User: A helix tyrosine stands out at this site, meeting several side chains of one binder loop. The target is a single-stranded DNA-binding protein from Clostridium, possibly just one domain, and the binder is a nanobody, numbered sequentially along its chain.

Target sequence: MNSILPQAVNLLSYINSGETFIIKDLFPKIIWDKLSYTEKRTLESAFLKHINKKFDLRIKALNEIREGLKVYEKL

Starting nanobody: QVQLQESGGGTVQPGGSLKLSCSAAPEVASSISAMGWFRQAPGQEREFVAGIRLSSGSTYYADSVKGRFTISRDNAMNAVYLQMNSVKAEDTAVYYCAARVYRIFSTHPKVVAYWGQGTQVTVSS

The two are predicted to dock like this:
Amino acid sequence: MNSILPQAVNLLSYINSGETFIIKDLFPKIIWDKLSYTEKRTLESAFLKHINKKFDLRIKALNEIREGLKVYEKL
Amino acid sequence: QVQLQESGGGTVQPGGSLKLSCSAAPEVASSISAMGWFRQAPGQEREFVAGIRLSSGSTYYADSVKGRFTISRDNAMNAVYLQMNSVKAEDTAVYYCAARVYRIFSTHPKVVAYWGQGTQVTVSS
């Protein structure tokens, strides 16, 4: 779980300003589909905590749900 | 390992046309979310040319090729094509087929999961 979060975070620098995404978009389909419901929720909680501590990543959580997941925007 | 196979490169006159093809090997085709093309001229960094999202068919182009190049797909053959029209000397480069497994939108080469070997396009009078 913790080993795949840094790889997902590294992708954030390649997202254009103004684009929106859900955390699922940061993982290959085969990796995401193998995660249990509990693992997906743990991963999203850890991701949200990480971006809230690291303002230089320039990611904002939105009041929007897509595919059951919180939507984020690259600023 | 050949996961993406390009074809169609060659020499073309300025103002002419050329069509590039790229097919994805079956073992990677189901994991690919988007395919496209980058190019690299000598002494330059690899730059995005065109891309297509395989699920929706949505297309994206670098400003330098808009209106001249068209990307298309054939999902039955796991293939994408780059129709290059009104080519210019500046289009001379090695063209690389590229495939992405992430759903994010990005034109940066670091998000590419699979690269083709490259095919030379030379625009000369």

How do they meet?

Expert: Through the nanobody's CDR3. Its S106, H108, K110 and V111 gather around that tyrosine, target Y14. Binder I104 lies against target L11, I15 and L26, while binder R103 forms salt bridges with target D25 and E67. Every structure and binding change here is computed, with no measurement to confirm it.

User: Each step mutates the incumbent, the best design so far. Should K110Y be considered a predicted gain-of-binding variant?

Expert: No, it is predicted to lose binding heavily. Lysine rests against target Y14, whereas the tyrosine variant has no reliable bound structure. A rigid ring may fit poorly where a flexible chain lay.

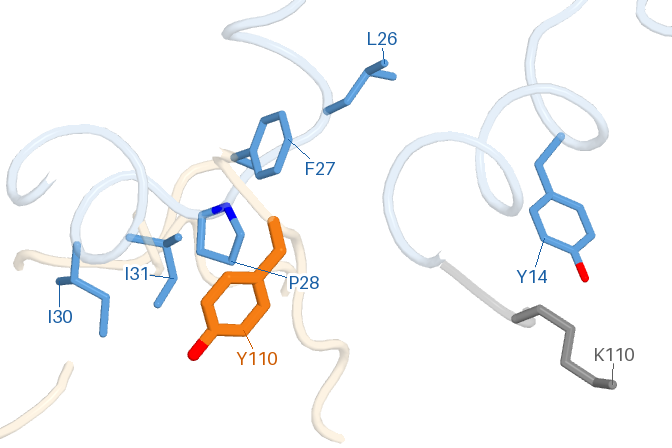
K110Y overlaid on the earlier pose near target Y14, L26 and F27, with the old side chain gray, the new one orange and target residues blue. Dashes in these pictures mark polar contacts in a single prediction; the discussion ignores those that don't recur across predictions.

User: Does V101T with R103N sacrifice predicted binding strength?

Expert: Yes, strength is sacrificed in the model, and the placement becomes uncertain. Threonine adds polarity where valine touched target P28, and asparagine cannot replace arginine's salt bridges. Either could be responsible.

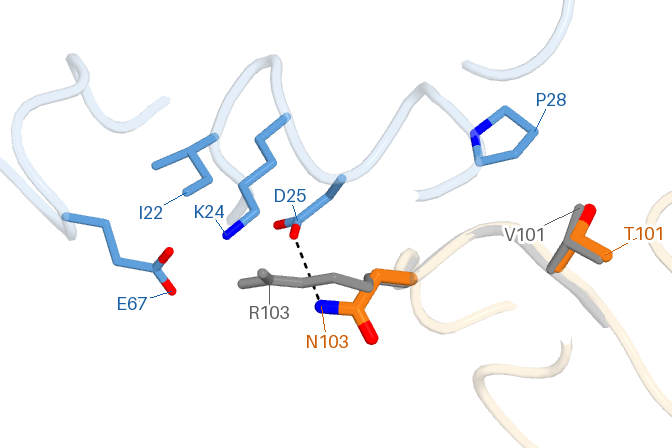
V101T and R103N with target K24, D25, P28 and E67.

User: Is the R103L, S106G variant expected to bind less or more avidly than the incumbent?

Expert: Far less avidly, by prediction, with no dependable docking. Leucine removes the charge facing target D25 and E67. Glycine removes the serine side chain, which lay against target Y14 and hydrogen-bonded to its backbone.

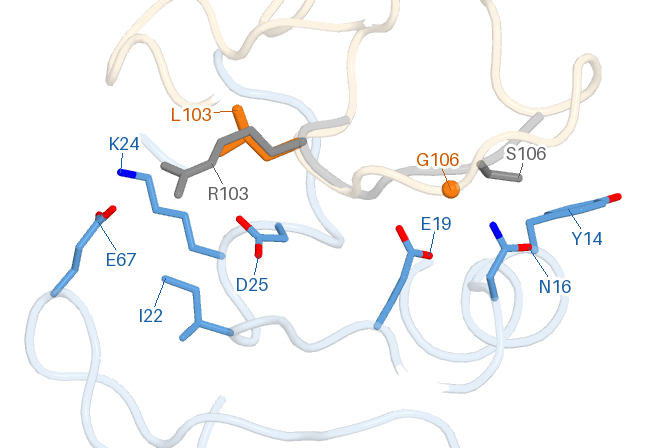
R103L and S106G with target Y14, D25 and E67.

User: Assess whether S33Q with Y102T is likely to gain or lose affinity.

Expert: It is predicted to gain affinity and becomes the incumbent. Position 33, in CDR1, has no lasting target contact before or after. At 102, tyrosine touched target L11, L26, F27 and P28, while threonine keeps L26 and F27. These contacts do not explain the gain, and neither mutation can claim it alone.

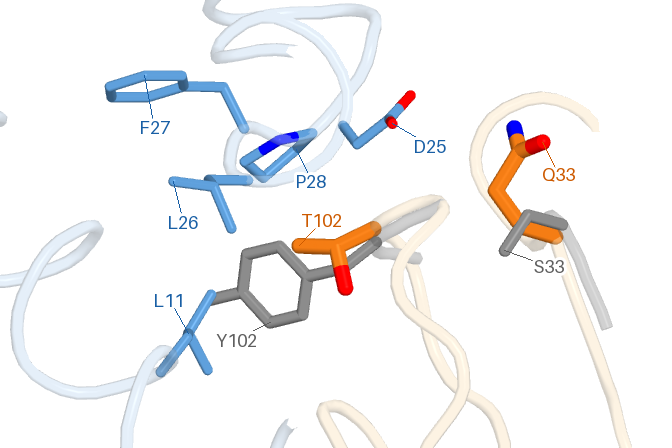
S33Q and Y102T with target L11, L26, F27 and P28.

User: Classify the predicted effect of I32L with S106G on binding.

Expert: Decreased. CDR1 position 32 stays clear of the target with either residue. Glycine at 106 only grazes target Y14 and loses the hydrogen bond to its backbone, a plausible cause, although I32L may contribute.

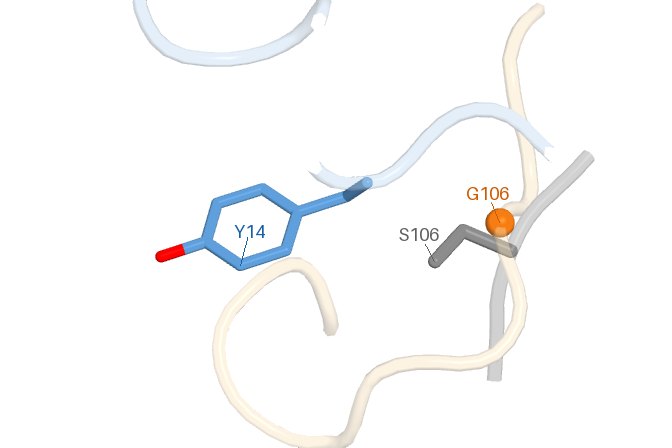
S106G beside target Y14.

User: Does R103D with F105P count as a predicted gain of binding?

Expert: Yes, it gains binding in the model and takes over as incumbent. Phenylalanine merely brushed the target, but proline settles against target I15 and E19, with a backbone hydrogen bond to N16. Aspartate keeps the backbone bond to target D25, yet trades the salt bridges for a nearby like charge. Binder T102 also slips off target L26. The proline looks the likelier benefit, though this step cannot separate them.

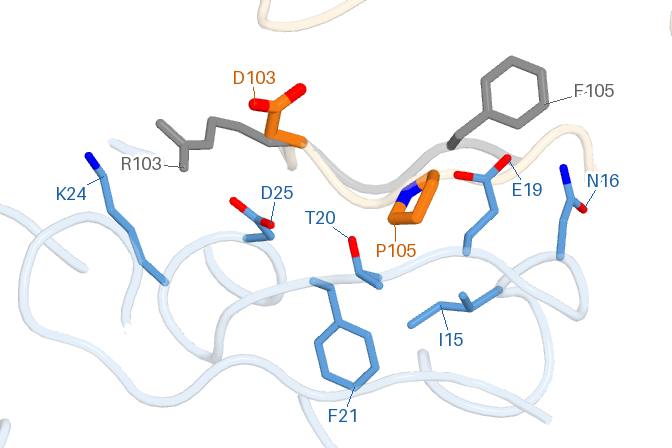
R103D and F105P with target I15, N16, E19 and D25.

User: Does M35I with T102R cost any predicted strength?

Expert: No, predicted strength is roughly preserved, and the incumbent stays. Position 35, in CDR1, makes no stable target contact either way. Arginine at 102 adds target L11 and L26 to threonine's F27 and P28, and hydrogen-bonds to the L26 backbone. However, binder D103 and I104 lose contact with target D25, so the changes may cancel.

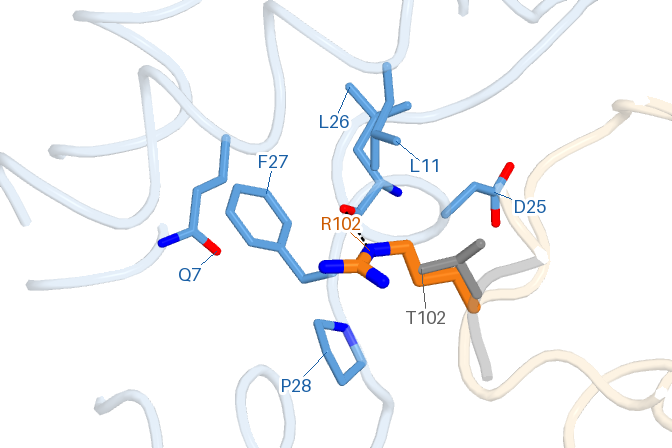
T102R with target L11, L26, F27 and P28.

User: Would I104V with S106P bind less or more avidly in the model?

Expert: Much less avidly, and no convincing complex is predicted. Valine shortens the side chain lying among target L11, I15 and L26. Proline removes the hydroxyl beside target Y14 and constrains the backbone. Both could hurt.

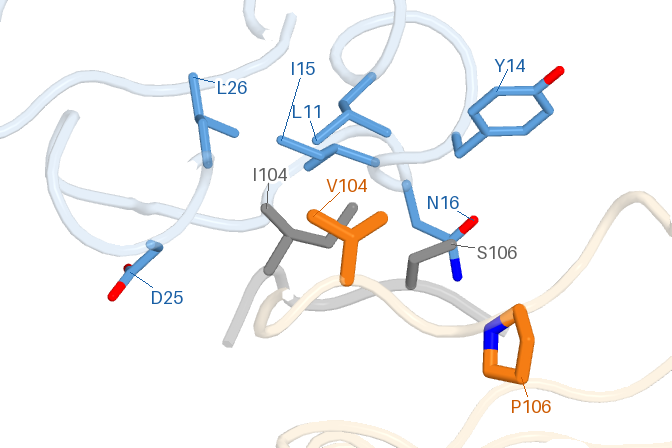
I104V and S106P with target L11, Y14, I15 and L26.

User: Is T107I likely to gain or lose affinity?

Expert: It is predicted to lose affinity. Threonine lightly touches target Y14 and N16, while isoleucine holds no persistent contact. Binder P105 gains target F21 but loses its backbone bond to N16. A larger, nonpolar residue may shift the loop unfavorably.

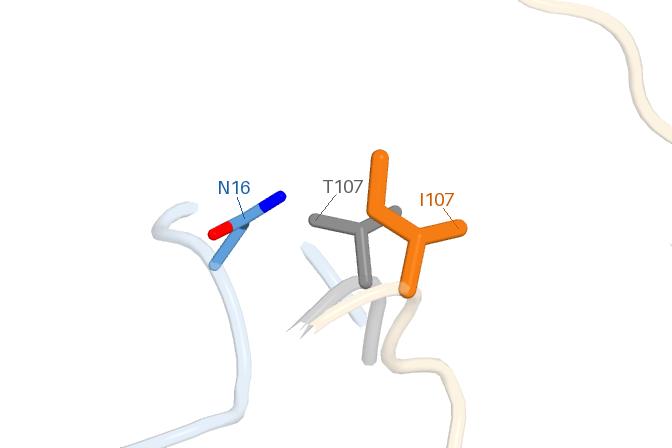
T107I beside target N16.

User: Is predicted binding increased, decreased or unchanged by P105L?

Expert: Sharply decreased. Leucine retains the backbone bond to target N16 and the contact with E19, but loses I15. Proline's compact ring probably both fits this surface and holds the loop in shape, which a flexible hydrophobic chain would not.

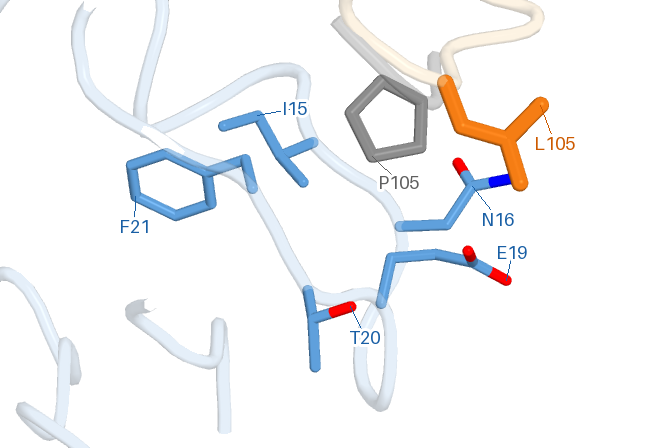
P105L with target I15, N16, E19 and F21.

User: Should T102N with D103N be considered a predicted gain of binding?

Expert: No, it is predicted to lose binding. N102 only skims the target where threonine sat against F27 and P28. N103 keeps the backbone bond to target D25 and removes the like charge, but that relief is apparently not enough. Binder I104 also loses its packing against target D25, and P105 its bond to N16.

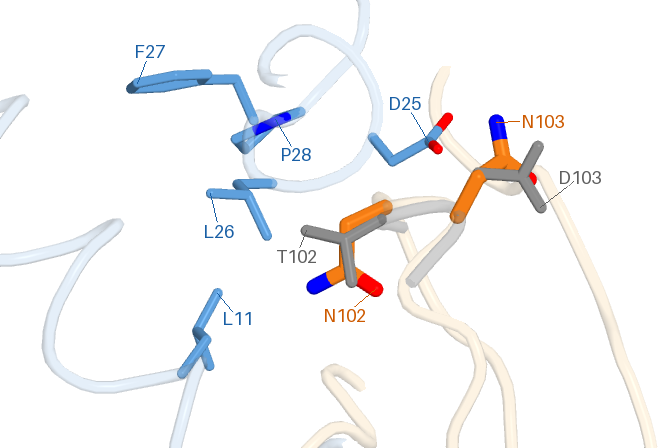
T102N and D103N with target D25, L26, F27 and P28.

User: Does I104E sacrifice strength in the model?

Expert: Yes, a great deal of predicted strength, along with any trustworthy placement. Isoleucine suits the hydrophobic patch of target L11, I15 and L26. Glutamate would put a negative charge into that patch, close to the acidic target D25.

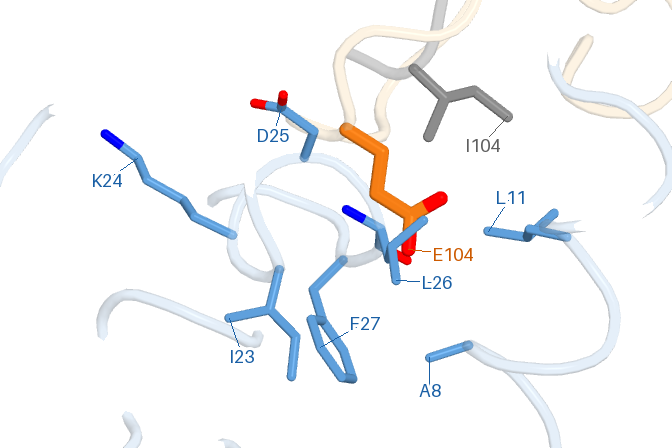
I104E overlaid on the earlier pose near target L11, D25 and L26.

User: With T102R alone, is binding expected to be less or more avid?

Expert: About equally avid in the prediction, so threonine stays. Arginine again reaches target L11 and L26, and binder V101 gains a backbone bond to target K29, while binder D103 loses its own to D25. The same trade occurs without M35I, suggesting that mutation mattered little.

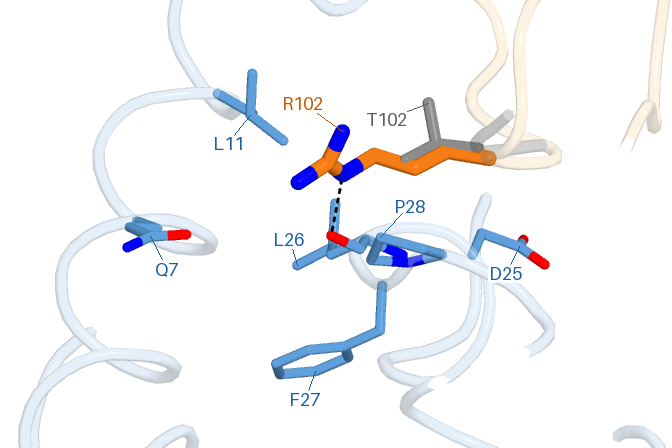
T102R with target L11, D25, L26 and F27.

User: Assess the likely change in affinity for T107I with K110G.

Expert: A loss is predicted. I107 again drifts from the target, and glycine keeps only a faint touch on target Y14, where lysine lay against the ring. Since T107I is unfavorable by itself, the cost of K110G remains unclear.

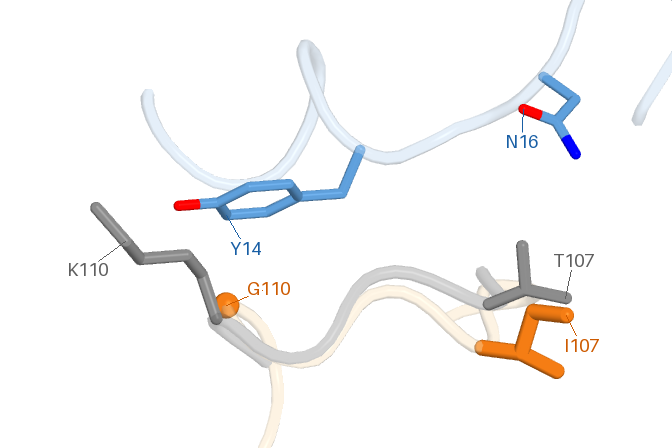
T107I and K110G with target Y14 and N16.

User: Classify the predicted effect of D103R on binding.

Expert: Increased, making this the incumbent. Arginine restores the salt bridges to target D25 and E67, which apparently outweigh its closeness to the positive target K24. Binder T102 regains target L26. Binder P105 gains target F21 and loses the N16 bond, so that bond seems dispensable. This design differs from the S33Q, Y102T incumbent only by F105P, which credits the earlier gain to proline.

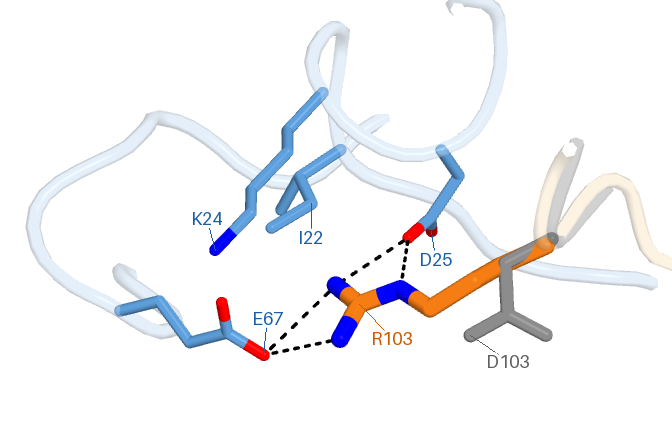
D103R with target K24, D25 and E67.

User: Is S31R with T102R a gain-of-binding variant by prediction?

Expert: No, predicted binding falls steeply, and the complex is no longer modelled with confidence. S31, in CDR1, had no regular target contact, and T102 lay against target L26, F27 and P28. R102 was tolerated beside binder D103, so the trouble may be R31, or the added positive charge beside binder R103.

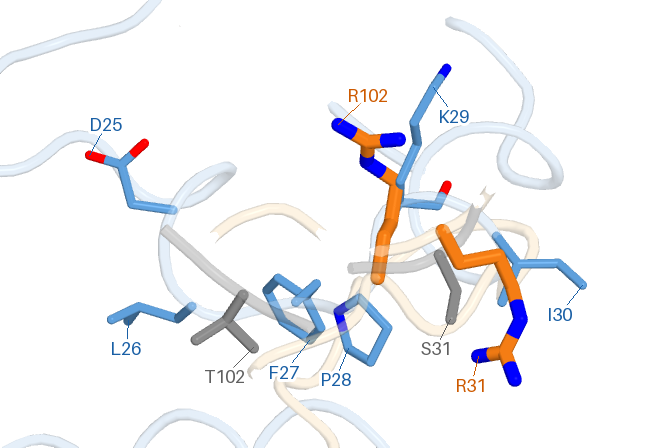
S31R and T102R overlaid on the earlier pose near target L26, F27, P28 and K29.

User: Does R103K give up any predicted strength?

Expert: Yes, modelled strength drops. Lysine keeps the packing and backbone bond with target D25, but forms neither salt bridge. Positive charge alone seems insufficient, and arginine's longer reach and broad, forked tip probably let it span target D25 and E67.

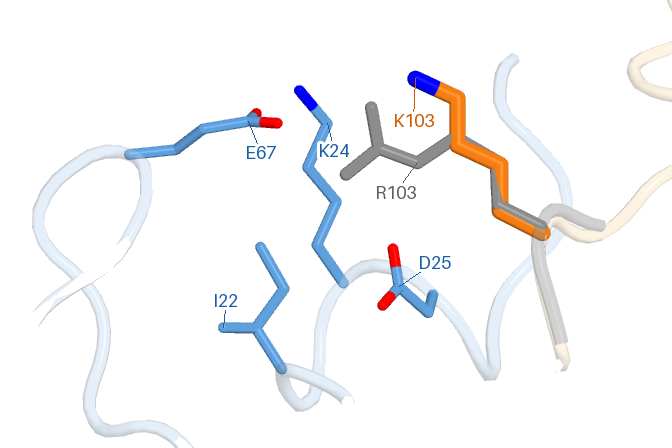
R103K with target K24, D25 and E67.

User: Is Q33S with R103D expected to bind less or more avidly?

Expert: Less avidly, according to the model. Serine loses glutamine's slight touch on target K29. Aspartate again replaces the salt bridges with a like charge near target D25. That matches the earlier preference for arginine and leaves the role of position 33 unresolved.

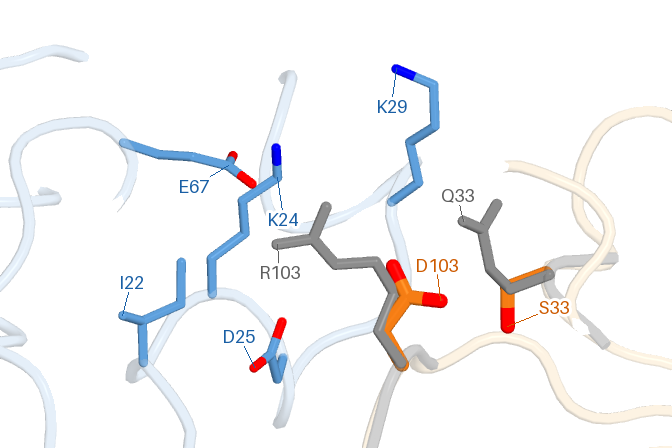
Q33S and R103D with target D25, K29 and E67.

User: Is S106D with H108L likely to gain or lose affinity?

Expert: A large loss is predicted, with no credible bound arrangement. Both original residues lie against target Y14. Aspartate is normally unable to donate a hydrogen bond as serine's hydroxyl does, and leucine removes histidine's ring. Their separate effects are unknown.

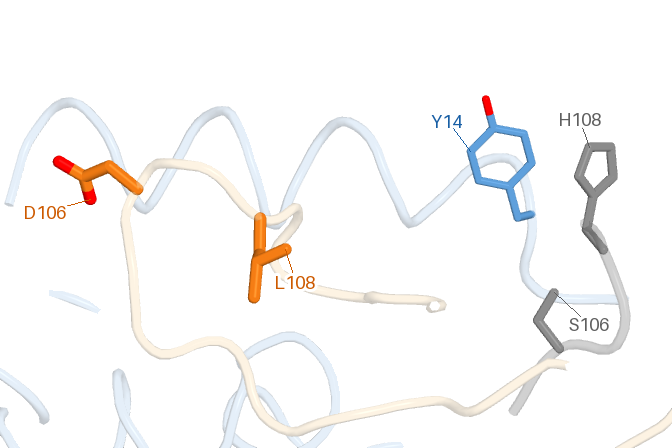
S106D and H108L overlaid on the earlier pose beside target Y14.

User: Which design comes out best overall?

Expert: The one carrying S33Q, Y102T and F105P, with R103 restored. It is predicted to bind far better than the start, with a confidently modelled interface.

Final nanobody: QVQLQESGGGTVQPGGSLKLSCSAAPEVASSIQAMGWFRQAPGQEREFVAGIRLSSGSTYYADSVKGRFTISRDNAMNAVYLQMNSVKAEDTAVYYCAARVTRIPSTHPKVVAYWGQGTQVTVSS

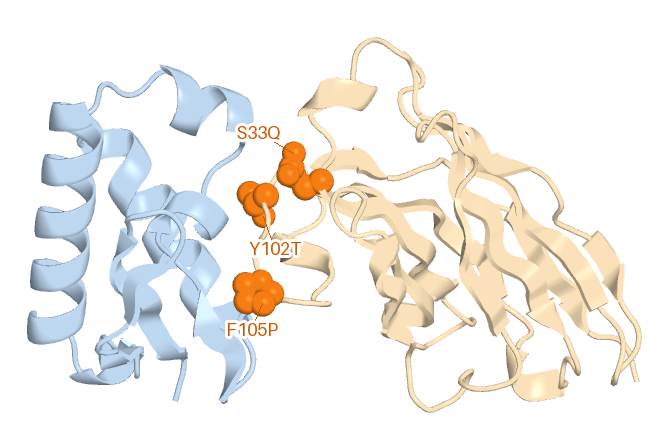
The final complex, with the target pale blue, the binder pale orange and side chains that differ from the start as orange spheres.

User: What does this target want from a binder?

Expert: The predictions favor a CDR3 that combines salt bridges with close hydrophobic fit. They favor arginine at 103 for target D25 and E67, isoleucine at 104 for target L11, I15 and L26, and proline at 105 for target I15, E19 and F21. The backbones of binder 103 and 104 also hydrogen-bond to target D25.

Around target Y14, they favor keeping S106 as a small hydrogen-bond donor, with H108, K110 and V111 against the tyrosine, though the evidence for S106 and H108 comes from paired mutations and V111 is never varied. Binder V101 and T102 cover the target's L26 to P28 stretch, where extra contacts do not by themselves improve predicted binding.

The single mutations argue against lysine or aspartate at 103, a negative charge at 104, leucine at 105, isoleucine at 107 and tyrosine at 110.